# Nanobody mutations against a Clonostachys stress-response A/B barrel domain-containing protein

Target sequence: MAANQHVYHIILIKTKPSTTSIQIDEWAAVAKSNVGKIPGLLSSRIGTPQAPLSTARTKGYEVGVVMIFESAQALADFGKNPIHELSAKLSKEFAEDRLAFDFFDMPLSC

Starting nanobody, numbered sequentially along its chain: QVQLVETGGGLVQAGGSLRLSCAASGNTSNIFQMGWYRQAPGKQRELVAAILKYGTIFYADSVQGRFTISRDNAKNAVYLQMNSLTPEDTAVYFCNADVLPGNSDDPPETYWGQGTQVTVSS

The two are predicted to dock like this:
Amino acid sequence: MAANQHVYHIILIKTKPSTTSIQIDEWAAVAKSNVGKIPGLLSSRIGTPQAPLSTARTKGYEVGVVMIFESAQALADFGKNPIHELSAKLSKEFAEDRLAFDFFDMPLSC
Amino acid sequence: QVQLVETGGGLVQAGGSLRLSCAASGNTSNIFQMGWYRQAPGKQRELVAAILKYGTIFYADSVQGRFTISRDNAKNAVYLQMNSLTPEDTAVYFCNADVLPGNSDDPPETYWGQGTQVTVSS
């Protein structure tokens, strides 16, 4: 079991039509600040597609999140951590849909 | 760099009230969040209430309706009015300020006060 491998936690968000840039900016600042507050969260990168990056294949998802956790246990603990509650609540206010995808880095053969 | 000074903790009977105060000093222009966290013995630190730069306010479910956060922008101060206190509110309360980094590639900077004890007797 890869219990101590880093976990890549990917979130893509479709925003509600009423979403403002202030809502996204406030949420992103809070979400990134969790790195200094929640054990086992190693990094949090958040952004939107900016030129020259293509949006042709985004399927309507407008916000991307990449979090790295030190282990699968750290990801599980993050979901229960009361400090996470603020960023979770802020995203609920503007998120129409969320895609979540978790993985360990795939080991290469030969 | 930001320094945070908390006041207002103490011992109070259940059903009573306390008001916590926190003043920020130093390089305060890029603060995007101020708030209060608490930590009881043997428990994780939890967010109690926060106020964001543009006025968004958050309360933990356990304090909603009993606690009120407010801010004085001129003084760079945040306050927590705590009413209808119960023994479950007993904890060390920490003031927090989160600051936008100077380099956008860096994470936000988190600052904590020294903590102030709140003890609610039954």

All structures and binding outcomes here are computed predictions, not experimental measurements.

## L52N and P108H

Problem: How does the starting nanobody fare with L52N in CDR2 and P108H in CDR3?

Solution: Predicted affinity decreases sharply, and no reliable pose emerges. L52 originally lies against target E26, V30 and L90, and P108 against target K32 and S33. Polar replacements may suit these nonpolar contacts poorly. The starting design stays.

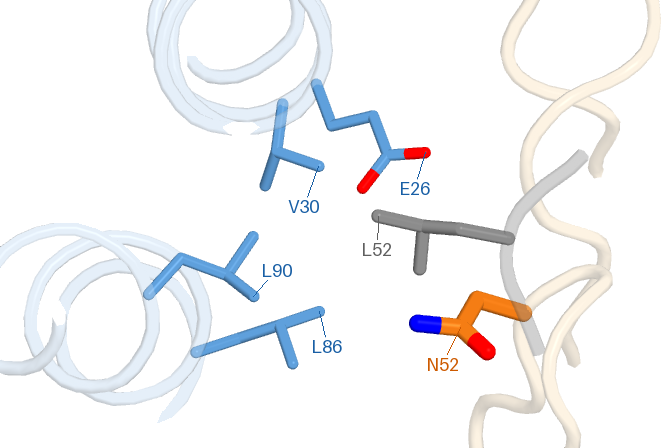
L52N near target E26, V30, L86 and L90, with the old side chain gray, the new orange and the target blue. Here and below, any dashes link polar atoms that lie close in one sampled model; the discussion ignores those that don't recur across predictions.

## Y54V and P108L

Problem: What happens with Y54V in CDR2 and P108L?

Solution: The pair is predicted to be strongly deleterious, leaving the pose uncertain. Y54 normally rests on target I22 and E26, with a backbone hydrogen bond to E26. Valine has less reach, and replacing proline may loosen CDR3.

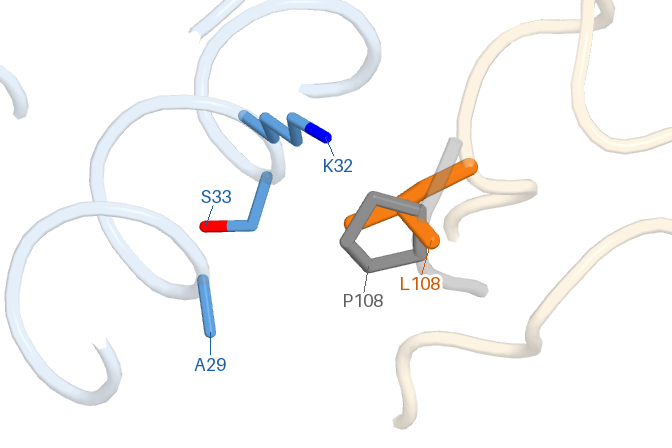
P108L near target A29, K32 and S33.

## Y54L and D98N

Problem: What does pairing Y54L with D98N in CDR3 do?

Solution: Predicted affinity falls steeply. L54 only grazes target I22 and E26. Uncharged N98 gives up the salt bridge to target K37, which also loses its hydrogen bond with nanobody Y37. New contacts with target K89 and L90 apparently cannot compensate.

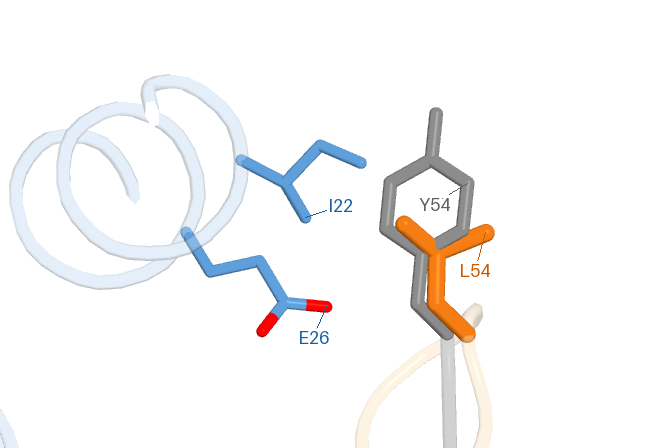
Y54L near target I22 and E26.

## L52S and T110Y

Problem: How do L52S and the CDR3 mutation T110Y affect the design?

Solution: Predicted affinity decreases greatly, with no dependable pose. Serine lacks leucine's hydrophobic bulk, while tyrosine may crowd the spot where T110 meets target K37.

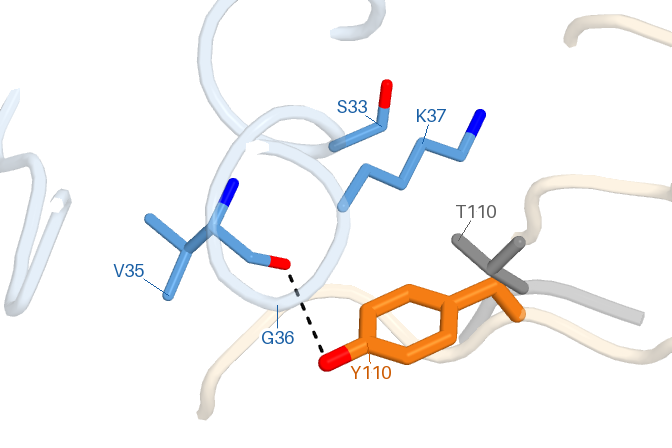
T110Y near target S33, V35, G36 and K37.

## P108E and T110E

Problem: What follows from placing two glutamates in CDR3?

Solution: They are predicted to be highly deleterious, and the complex cannot be modelled reliably. The original residues touch target K32 and K37, but nearby lysines evidently do not guarantee that acids will fit.

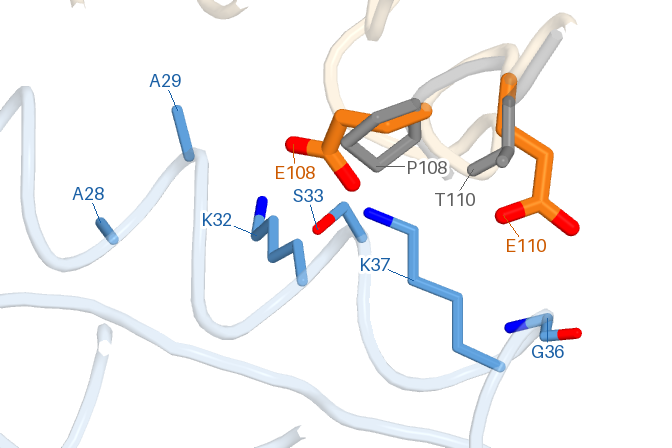
P108E and T110E near target K32, S33 and K37.

## Q33M and T110A

Problem: What is the effect of Q33M in CDR1 with T110A?

Solution: Predicted affinity increases, making this candidate the best design so far. Q33 hardly reaches the target, whereas M33 settles against target L86, a plausible hydrophobic gain. A110 retains little contact with target K37, and nanobody Y54 loses its backbone hydrogen bond. Neither mutation can be credited alone.

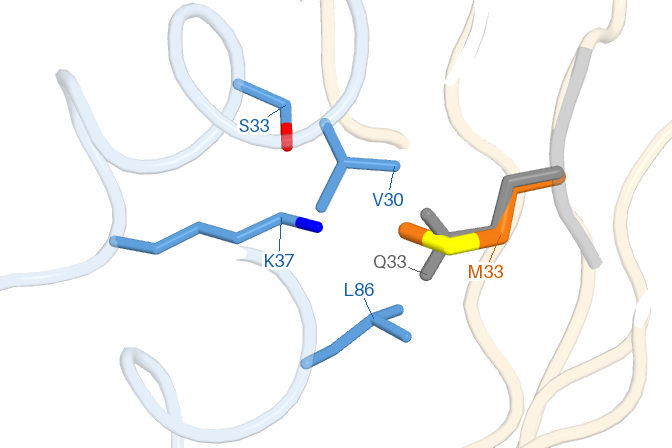
Q33M near target V30, S33, K37 and L86.

## L52Y and D105R

Problem: With M33 and A110 in place, what do L52Y and CDR3's D105R do?

Solution: A large decrease in affinity is predicted. R105 keeps the backbone hydrogen bond to target R45 but replaces a salt bridge with like charges. Y52 trades target E26 for V30 and L86, perhaps displacing nanobody F32 and M33, which lose those contacts.

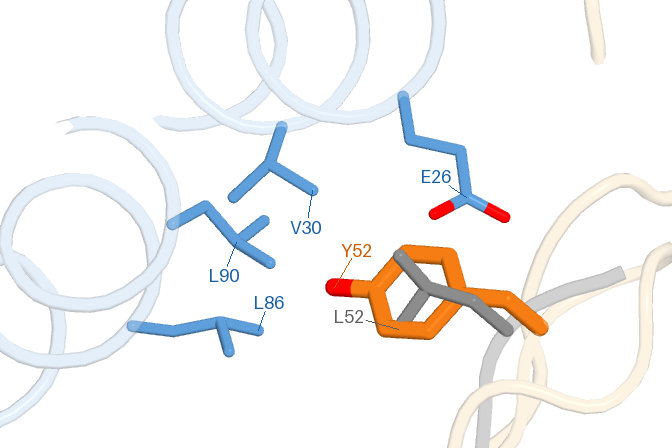
L52Y near target E26, V30, L86 and L90.

## F32L and Y54D

Problem: How does F32L in CDR1 combine with Y54D?

Solution: The combination is predicted to be very deleterious. F32 covers target A29 and V30, but the smaller leucine finds no lasting contact. D54 puts negative charge beside target E26, probably repelling it, and nanobody T56 loses its hydrogen bond there.

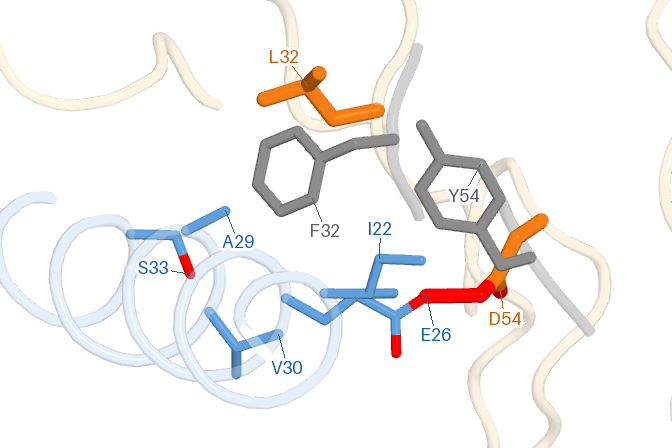
Y54D and F32L near target I22, E26, A29, V30 and S33.

## M33R and D98N

Problem: What if M33R accompanies D98N?

Solution: Predicted affinity drops sharply, and no trustworthy pose remains. Arginine brings charge to a hydrophobic contact with target L86, while asparagine again removes the charge that pairs with target K37.

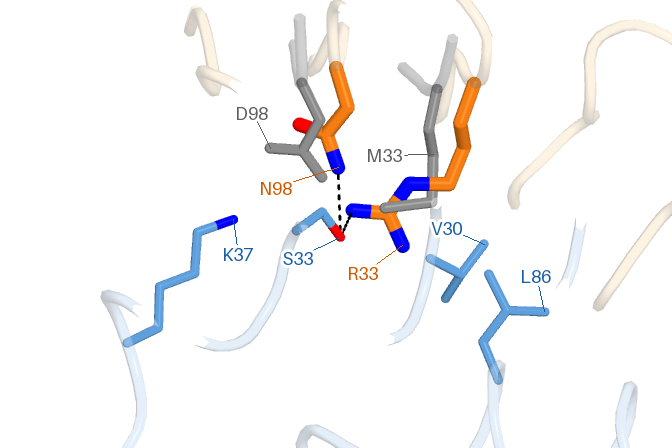
M33R and D98N near target V30, S33, K37 and L86.

## F32Y and F58W

Problem: What comes of enlarging two aromatics, with F32Y and CDR2's F58W?

Solution: Predicted affinity decreases substantially. Y32 keeps target A29 and V30, adding hydrogen bonds to S33 and the A29 backbone. W58 retains target L86 and K89 but loses E85. These contacts do not explain so large a decline.

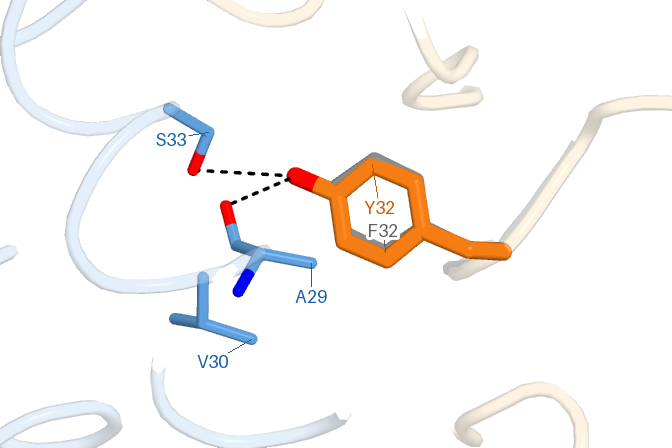
F32Y near target A29, V30 and S33.

## Y54R and F58R

Problem: How does CDR2 respond to two arginines?

Solution: The pair is predicted to be beneficial and joins the best design so far. R58 leaves target E85 and K89, lies along L86 and L90, and forms a salt bridge with E93. R54 only brushes target I22 and E26. Nanobody L47 and D61 gain contacts with target E85, and A50 with L86. Positive charge may suit these acidic surroundings.

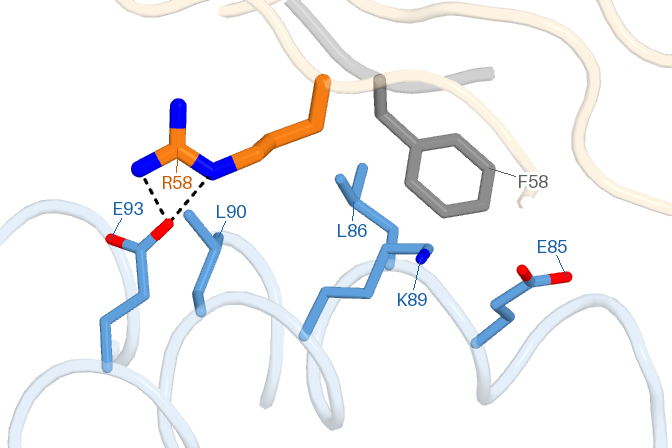
F58R near target E85, L86, K89, L90 and E93.

## F32D and D98Y

Problem: What do F32D and D98Y do to the arginine-bearing design?

Solution: Predicted affinity is much lower, with the pose unresolved. Aspartate is probably a poor partner for nonpolar target A29 and V30. Tyrosine cannot reproduce the salt bridge to target K37 made by D98, which also hydrogen-bonds to target S33.

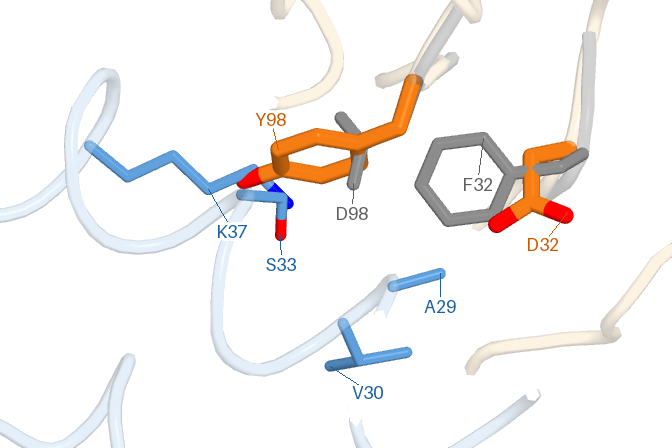
F32D and D98Y, overlaid on the earlier pose, near target A29, V30, S33 and K37.

## A50L and R58H

Problem: What results from A50L and R58H, both in CDR2?

Solution: Predicted affinity increases, and both mutations are carried forward. L50 keeps the contact with target L86, now with a larger hydrophobic side chain. H58 exchanges the salt bridge to target E93 for hydrogen bonds to E85 and K89. The pose shifts: nanobody M33 leaves target L86 for V30, L52 also reaches V30, and L47 meets I83, while contacts with target P82 disappear. The gain may reflect this overall refitting.

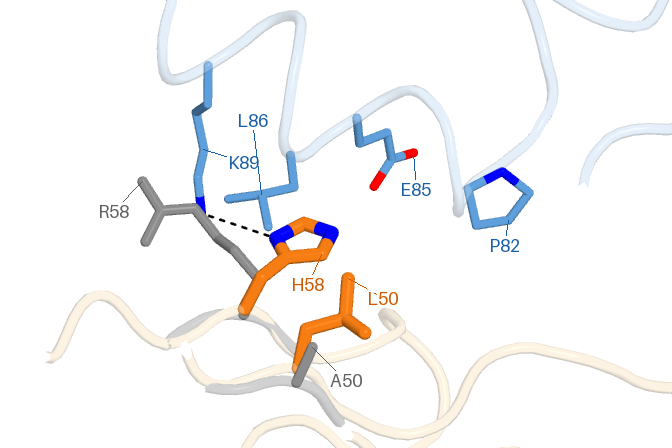
R58H and A50L near target P82, E85, L86 and K89, with the old binder overlaid on the new pose.

## R54G and D98H

Problem: With L50 and H58 present, how do R54G and D98H fare?

Solution: They are predicted to be strongly deleterious. R54 now contacts target I22 and forms a salt bridge with E26, and glycine can do neither. H98 offers target K37 only a hydrogen bond, so two charge pairs vanish together.

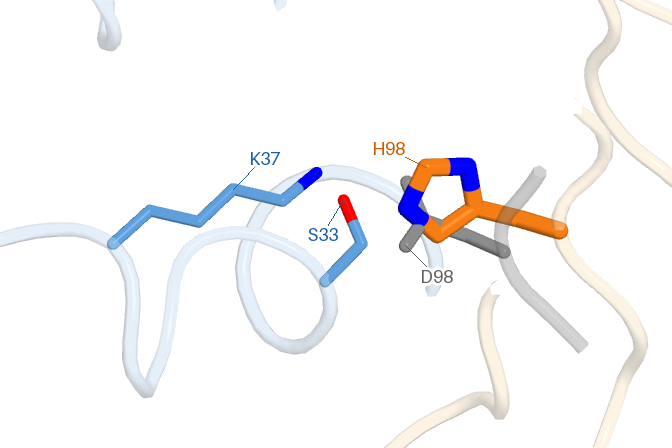
D98H near target S33 and K37.

## M33W and N96Q

Problem: What does M33W do alongside N96Q in CDR3?

Solution: Predicted affinity plunges, and no credible pose is found. Tryptophan may be too bulky where M33 meets target V30, and the longer glutamine may misplace the hydrogen bond from N96 to target K37.

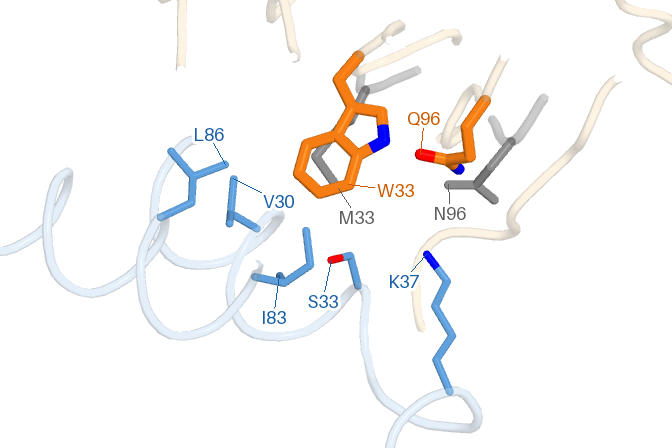
M33W and N96Q near target V30, S33, K37, I83 and L86.

## I57L and N96R

Problem: What is the effect of I57L in CDR2 with N96R?

Solution: Predicted affinity decreases markedly. Position 57, previously almost out of contact, gains a backbone hydrogen bond to target K89. However, R96 bonds to target N34 instead of K37, possibly avoiding its like charge, and hydrophobic contacts with target V30 and I83 are lost.

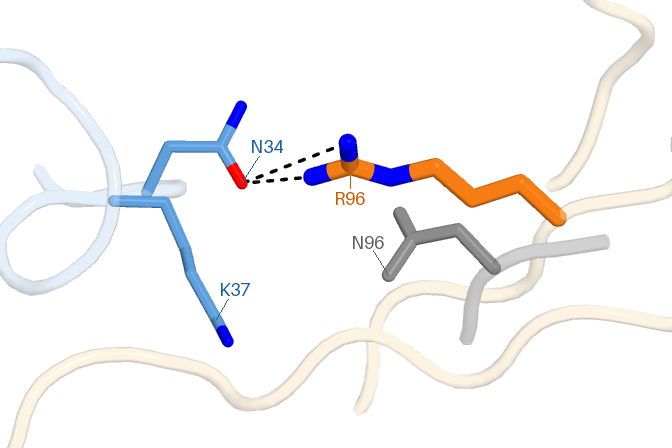
N96R near target N34 and K37.

## F32W and P108G

Problem: How does the design respond to F32W and P108G?

Solution: This candidate is predicted to be highly deleterious. W32 touches target A29 but no longer V30, and flexible G108 loses hold of target K32 and S33. The pose shifts, pulling nanobody L52 off target V30 and L86.

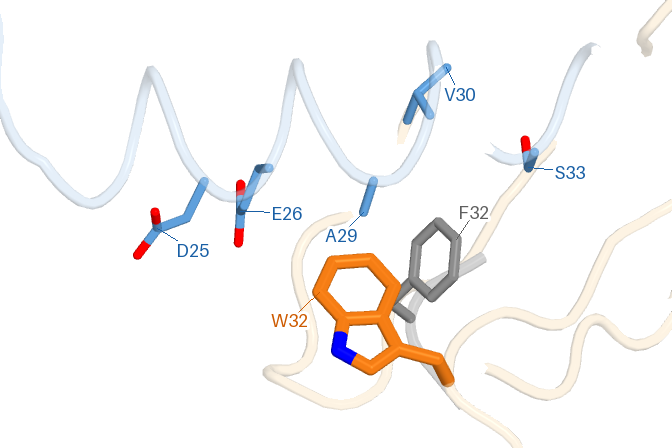
F32W near target D25, E26, A29, V30 and S33.

## What the target wants

The best design overall carries Q33M, A50L, Y54R, F58H and T110A. Its predicted affinity is far above that of the start, and its interface is modelled with confidence.

Final sequence: QVQLVETGGGLVQAGGSLRLSCAASGNTSNIFMMGWYRQAPGKQRELVALILKRGTIHYADSVQGRFTISRDNAKNAVYLQMNSLTPEDTAVYFCNADVLPGNSDDPPEAYWGQGTQVTVSS

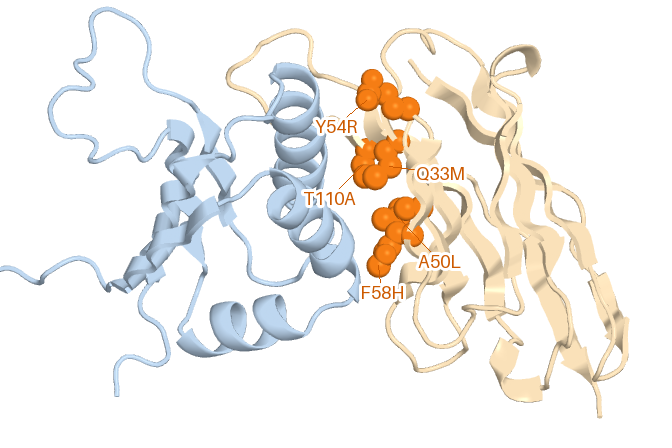
The final complex, with the target pale blue, the nanobody pale orange and side chains differing from the start as orange spheres.

Every candidate changes two residues, so single-position preferences remain inferences. The predictions favor hydrophobic cover for the target's helices: nanobody F32 and M33 at target V30, L50 and L52 at L86, and framework Y37 and L47 at I83.

Around this core, they favor matched polar partners. Nanobody R54 pairs with target E26, and H58 hydrogen-bonds to target E85 and K89. Target K37 takes a salt bridge from D98, a hydrogen bond from N96 and nonpolar contact from W112. In CDR3, they also favor keeping P108 against target K32 and S33, D105 near target R45, and a small residue at 110.

The predictions argue against replacing F32 or L52, even with larger aromatics, and against charge or great bulk at 33. They also disfavor removing the charge of D98, placing an acid beside target E26, or bringing arginine close to target K37 or R45.